The target is the bacterial ribosome hibernation promoting factor.

Target sequence: MIVNFTARHTELTEEIRDYCEKRLNRMGKILDEVQQIEVILTEEKSRKRVDLLIKRRGEDFALSEETTDMFNSLNQAFDNLERKIVKERRKLIQKRRRASSRQALTAPGSKPEVEAKLVLMPYYSDQPISFEEALIRLEEGRKEAFLFKKEGSEGWAVIFRRRDGTIGLVDPEA

Starting minibinder sequence: SMADLAEFLRQANEALKNGDDERVAEVNRQLNFYVADNDLDDEEEAVAKVLQQGLQGAIEKAAARKEAEQQ

This is the structural model for those sequences.
């Protein structure tokens, strides 16, 4: 796989290059169909934009993210790349399973796939909440973790669902 | 480890308390590298994700405040 970088009105720092390489290496095998990635960094005033141009055996595509921080834009762009490729791999597996199911009369345990869109996380509120309210939001959102601002100290804490079903708390001030 | 994530959260809280927008961005950058460099379990991944999202949001909010003050 070939990786090319282009910087427009900004610098391609070693830190940026290193981060991109680490993210691509971590994706590893899910990129085995990808032949080339072009990473385009564009800066205009306070806007920091990342374009990823993906060339592969199948269909080429592009992803774009723009925020006020270049590393936020990079992180979001690579998160979106990973999500898109994983989603496509799921569709291919589902298509193969459905073709196989046409040969087989019944496939036990088959269930419809739930299609989900990106959901905004509601924890960006400036309002402090209690631990009990944070628990309600964790459960209502069907999330594995929830970041919140604590009442009183107003520092951040995280609650999360543990593997054994209990609730864990990360609170460096406790 | 969860202890490492707790330390990132401590640093985030300190930066936010001090109003140090540059440090908030630095903590988020370091956290992004940490997540990319380490093999996290499911619980750690969930915690890291919400912390990253919180820091990203704080950075954007700080930028919005700066733009409003320049108006």
């Amino acid at each position: 796989m070939i990786v090319n970088f282009t910087a427009r009105h900004t610098e391609l720092t070693e830190e940026i290059r290193d981060y991109c390489e680490k993210r691509l290496n971590r994706m590893g095998k899910i990129l085995d169909e990808v032949q080339q990635i072009e990473v385009i960094l564009t800066e205009e005033k306070s806007r920091k934009r990342v374009d990823l141009l993906i060339k592969r055996r199948g269909e080429d595509f592009a992803l774009s993210e723009e925020t006020t921080d270049m590393f936020n834009s990079l992180n979001q762009a690579f998160d979106n790349l990973e999500r898109k490729i994983v989603k496509e791999r799921r569709k291919l597996i589902q298509k193969r399973r459905r073709a196989s199911s046409r040969q087989a009369l019944t496939a036990p345990g088959s269930k419809p796939e739930v299609e989900a869109k990106l959901v905004l996380m509601p924890y960006y509120s400036d309002q402090p909440i209690s631990f009990e309210e944070a628990l309600i939001r964790l459960e209502e959102g069907r999330k594995e973790a929830f970041l919140f601002k604590k009442e009183g100290s107003e520092g951040w804490a995280v609650i999360f669902r543990r593997r054994d079903g209990t609730i864990g708390l990360v609170d460096p001030e406790a | 480890s969860m202890a490492d994530l707790a330390e990132f959260l401590r640093q985030a809280n300190e930066a936010l308390k001090n109003g140090d927008d540059e440090r908030v961005a630095e903590v988020n950058r370091q956290l992004n590298f940490y997540v990319a460099d380490n093999d996290l379990d499911d619980e750690e991944e969930a915690v890291a994700k919400v912390l990253q999202q919180g820091l990203q949001g704080a950075i954007e909010k700080a930028a919005a405040r700066k733009e409003a003050e320049q108006q």

All structures and binding effects described here were computed rather than measured.

Taken as a set, E43F/V47M/G54L was predicted to disfavor binding strongly. In the starting binder's third helix, Glu43 had hydrogen-bonded to the backbone of target Arg163, Val47 had nestled against target Val158, Phe160 and Val170, and Gly54 had only grazed the surface. Three larger side chains may have crowded this face, but the variant could not be placed reliably enough to tell. The start remained the running best.

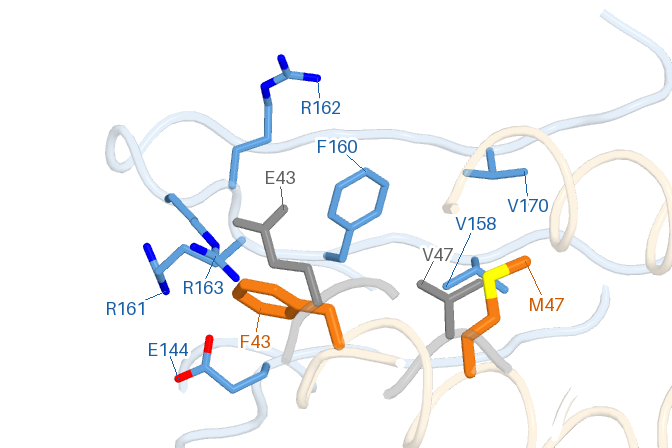
E43F and V47M near target Val158, Phe160, Arg163 and Val170, with old side chains gray, new ones orange and target residues blue. Dashes in these pictures mark polar contacts in a single prediction; the text counts only contacts that most of the models share.

L16I/F33A/I59M, spread across the binder's three helices, heavily disfavored modelled binding. Phe33 had covered a target patch including Tyr19, Lys22 and Phe71, which alanine could not hold. Ile16 let go of target Trp156, and Met59 merely brushed target Tyr124. The binder shifted, breaking the salt bridge from its Arg29 to target Glu15. Losing the ring was a plausible cause, though not an isolated one, and the edits were dropped.

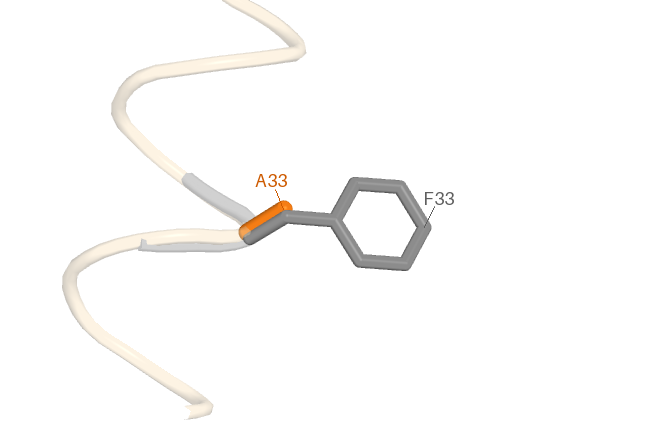
F33A, with the old binder laid onto the new pose and no target residue near enough to draw.

When I59K/E67L was introduced, the predicted verdict was impairment. Lys59, in helix 3, gained a salt bridge to target Asp69, while Leu67 gave up a hydrogen bond to target Ser46. Binder Leu16 and Leu51 also came away from target Trp156. The new charge pair apparently could not repay those losses, and the start was retained.

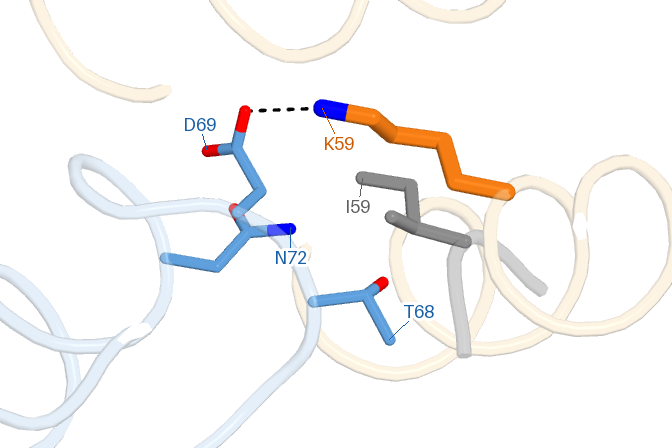
I59K beside target Thr68, Asp69 and Asn72.

Carrying R29Y/N32Y/E43Q, the binder was expected to bind less readily. In helix 2, Tyr29 still lay against target Phe71 but lacked arginine's salt bridge to Glu15. Tyr32 added contact with target Phe71 and a hydrogen bond to Asn72, while Gln43 preserved the bond to the target's Arg163 backbone. Removing two charges that complemented their surroundings may have outweighed the gains. None of the edits was kept.

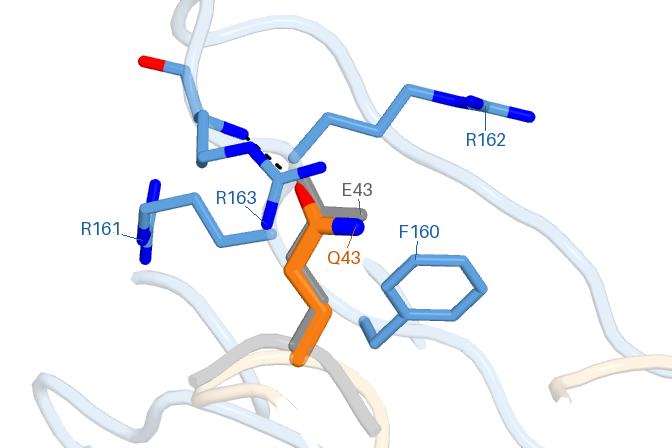
E43Q against target Phe160, Arg161, Arg162 and Arg163.

In silico, D37Y/E43H/V50M lowered affinity sharply. Tyr37 could not maintain aspartate's salt bridge to target Lys22, and His43 lost the backbone hydrogen bond to target Arg163. Met50 touched target Ala145 and Phe146 but left Leu147 and Val158, where the compact valine had fitted. Binder Asp39 also parted from target Arg26. Both charge pairing and hydrophobic fit seemed to suffer, so the running best stood.

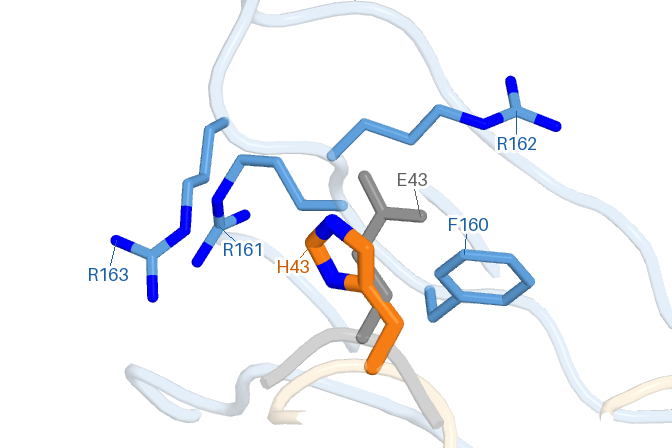
E43H alongside the target stretch from Phe160 to Arg163.

Taken together, N32T/F33Y/G54D appeared in the prediction to disfavor binding greatly. The binder moved, and neither Thr32 nor Tyr33 held the surface around target Tyr19 as their predecessors had. Asp54 pressed against target Tyr124 and Leu147, a largely nonpolar setting for a carboxylate. That mismatch could have displaced helix 2, so this discarded step did not show whether Tyr33 alone would be tolerated.

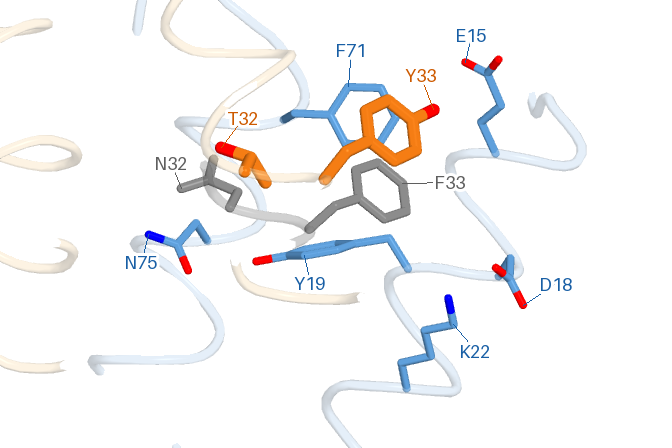
F33Y and N32T among target Glu15, Tyr19, Lys22, Phe71 and Asn75.

A6N/L16Q, within the binder's first helix, favored predicted binding. Ala6 had scarcely reached target Val170 and Pro172, whereas the longer asparagine rested on both. Gln16 kept leucine's contact with target Trp156 and added a hydrogen bond to it, and binder Ala12 joined in against that tryptophan. An amide side chain can both pack and hydrogen-bond, which may have suited these sites. Both edits entered the running best.

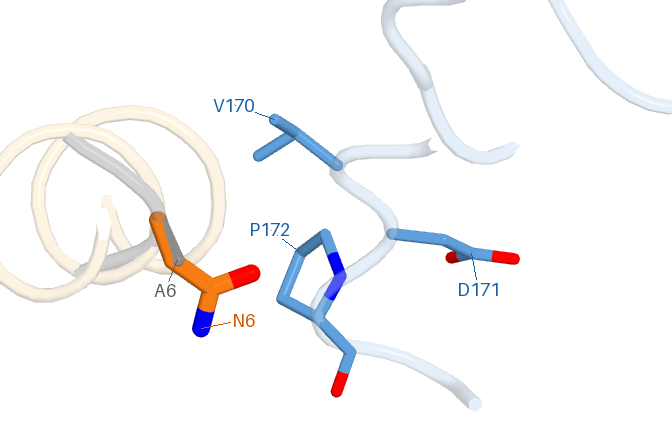
A6N next to target Val170, Asp171 and Pro172.

With V50Y/Q56H/K61H introduced into that design, the computed verdict was weaker binding. His56 gained hydrogen bonds to target Asn72 and Gln76, but His61 forfeited lysine's salt bridge to target Asp126. Tyr50 retained only Ala145 of valine's target partners. As with methionine earlier, a larger residue at binder position 50 lost target Leu147 and Val158, suggesting limited room. The edits were set aside.

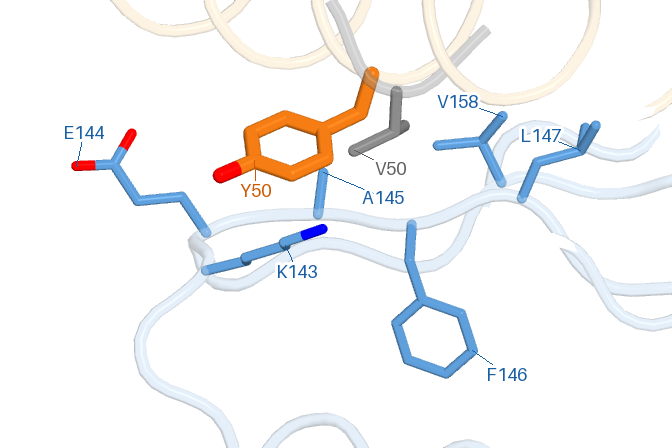
V50Y near target Glu144, Ala145, Leu147 and Val158.

Bearing G54T/A63N, the binder was predicted to bind about as before. Thr54 settled against target Tyr123, Leu147 and Trp156, where glycine had offered little, and Asn63 added hydrogen bonds to alanine's contact with target Thr68. The richer contacts did not explain the unchanged outcome, although they showed that binder position 54 could accept a small side chain. The running best stayed put.

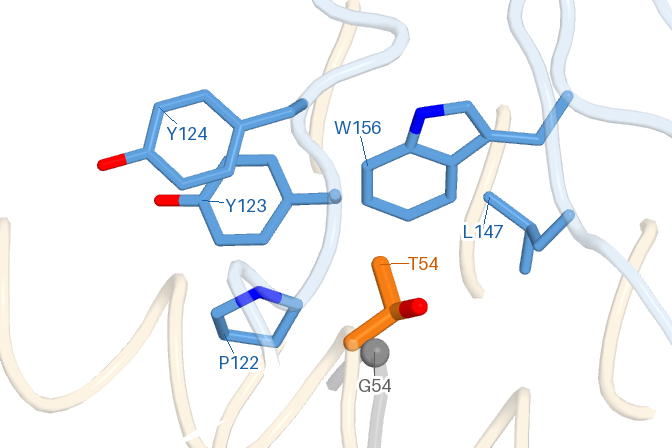
G54T among target Tyr123, Tyr124, Leu147 and Trp156.

By computation, R10I/N13Q/Q16M reduced affinity severely. In helix 1, Arg10 had leaned on target Pro172, while Asn13 and Gln16 had both hydrogen-bonded to target Trp156, the former to its backbone. Such bonds depend on reach and polarity, which these edits altered. No trustworthy arrangement of the complex emerged, so that explanation remained a guess, and the variant was abandoned.

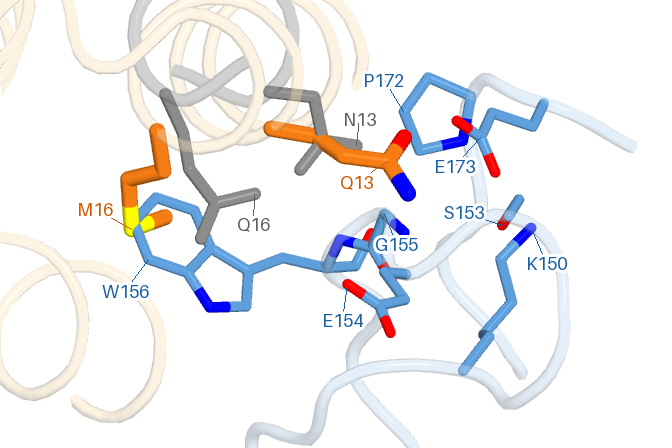
N13Q and Q16M near target Gly155, Trp156 and Pro172, with the variant laid onto the earlier design's pose.

Taken as a pair, A25K/Q56A was predicted to favor binding. Lys25, in helix 2, only skimmed target Asp69, as alanine had. Ala56 loosened glutamine's contact with target Asn72, and binder Ala12 left target Trp156. The contacts did not account for the gain; longer-range attraction to Asp69, or relief from burying a polar glutamine, might have contributed. This became the running best.

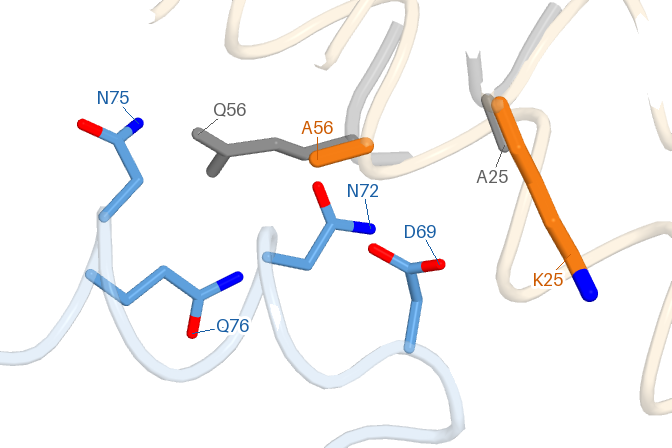
Q56A and A25K near target Asp69, Asn72, Asn75 and Gln76.

F33H/V47G, within the binding face, strongly disfavored computed binding. His33 hydrogen-bonded to target Glu15 and still met Tyr19, but lost Lys22 and Phe71. Gly47 vacated the patch formed by target Val158, Phe160 and Val170, and glycine also tends to destabilize helices. A new polar bond was probably poor compensation for two weakened hydrophobic anchors. Neither edit went forward.

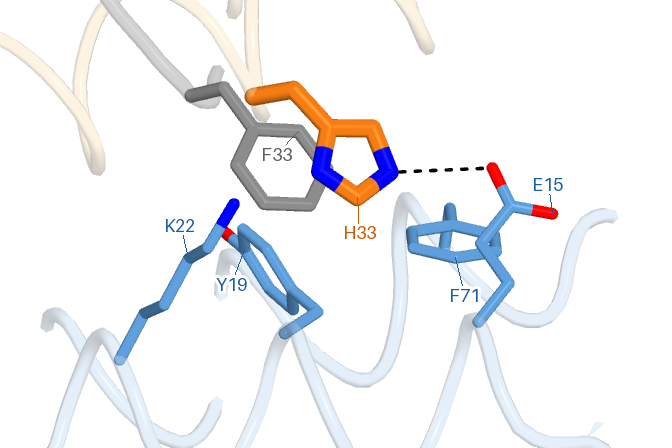
F33H facing target Glu15, Tyr19, Lys22 and Phe71.

Once N28Y/L51F was introduced, the modelled verdict was essentially no change. Tyr28 traded asparagine's hydrogen bond to target Asn72 for one to Asn75 and lay against target Phe71 and Asn72. Phe51 met target Trp156 just as leucine had. Both sites seemed to accommodate a ring without clear profit, and the running best was left alone.

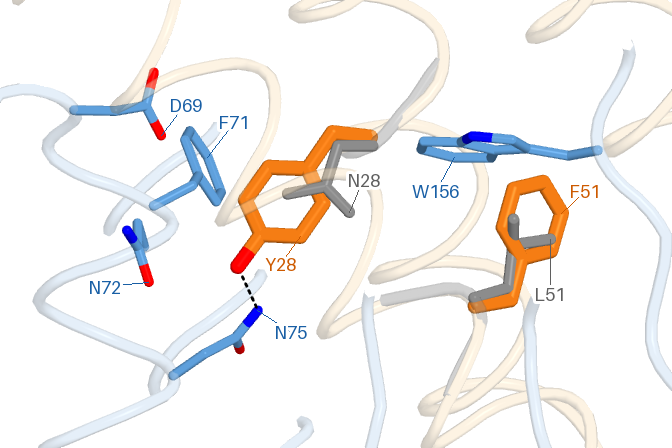
N28Y and L51F with target Phe71, Asn72, Asn75 and Trp156.

Given N28S/N32H/E45M, the binder was expected to bind more readily. Ser28 preserved the hydrogen bond to target Asn72. His32 kept asparagine's contacts with target Tyr19 and Asn75, reached Phe71 and also bonded to Asn72. Met45, like the glutamate before it, made no lasting contact. His32 was the likeliest contributor, but Tyr32 had made the same contacts in a losing combination, so the credit remained uncertain. All three edits joined the running best.

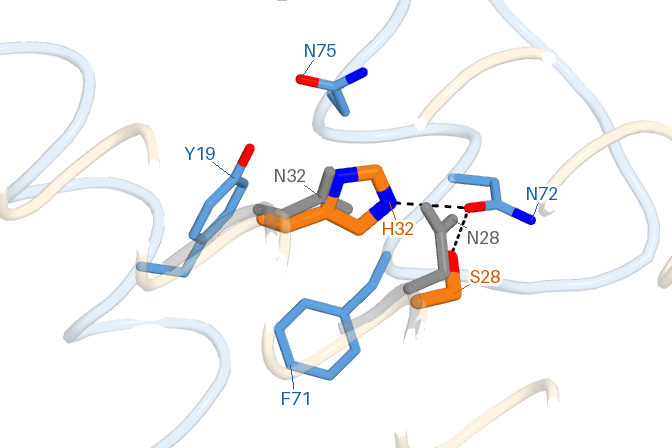
N32H and N28S beside target Tyr19, Phe71, Asn72 and Asn75.

In silico, M2I/K61E left affinity roughly unaltered. Ile2 held target Phe160 but lacked methionine's reach to Val170. Glu61 replaced a salt bridge to target Asp126 with neighboring like charges. Both changes looked costly, so the contacts did not explain the tie; perhaps water screened the charges. The edits were not adopted.

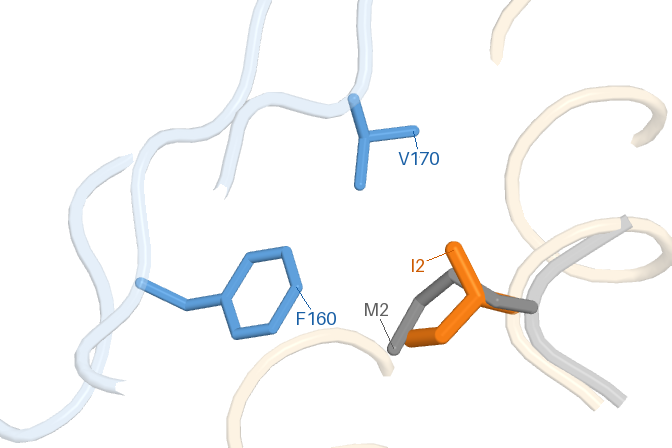
M2I next to target Phe160 and Val170.

The best design overall carried A6N/L16Q/A25K/N28S/N32H/E45M/Q56A. It was predicted to bind far better than the start, through a confidently modelled interface.

Final sequence: SMADLNEFLRQANEAQKNGDDERVKEVSRQLHFYVADNDLDDEEMAVAKVLQQGLAGAIEKAAARKEAEQQ

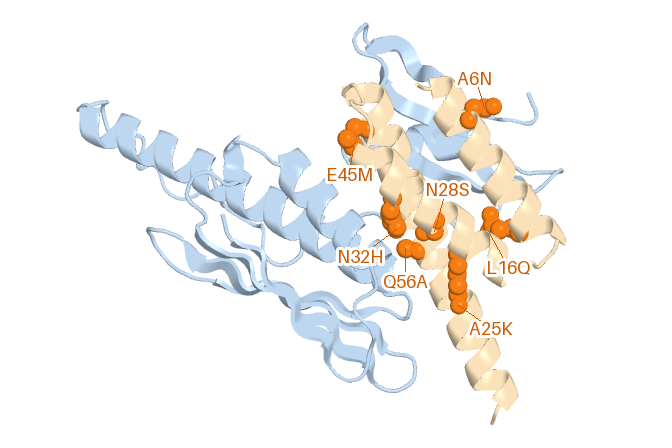
The whole final complex, with the target pale blue, the binder pale orange and side chains that differ from the start as orange spheres.

The predictions favored a binder that held two target surfaces at once. On the target's strands, that meant compact hydrophobic binder residues, Val47 and Val50, around target Val158, together with binder Leu9, Leu51 and Leu55 against target Trp156. Amides suited binder positions 6, 13 and 16, with Asn13 bonding to the target backbone. On the target's helices, the favored arrangement put binder Phe33 and His32 over target Tyr19 and Phe71, with a hydrogen-bonding side chain at binder position 28.

Around those patches, the predictions favored complementary charges: binder Arg29 for target Glu15, binder Asp37 and Asp39 for target Lys22 and Arg26, and binder Glu43 beside target Arg162 and Arg163. They argued against replacing Phe33 or Val47, enlarging Val50, putting leucine or aspartate at binder position 54, and trading established packing or these charge pairs for extra hydrogen bonds, although each warning came from edits made in combination.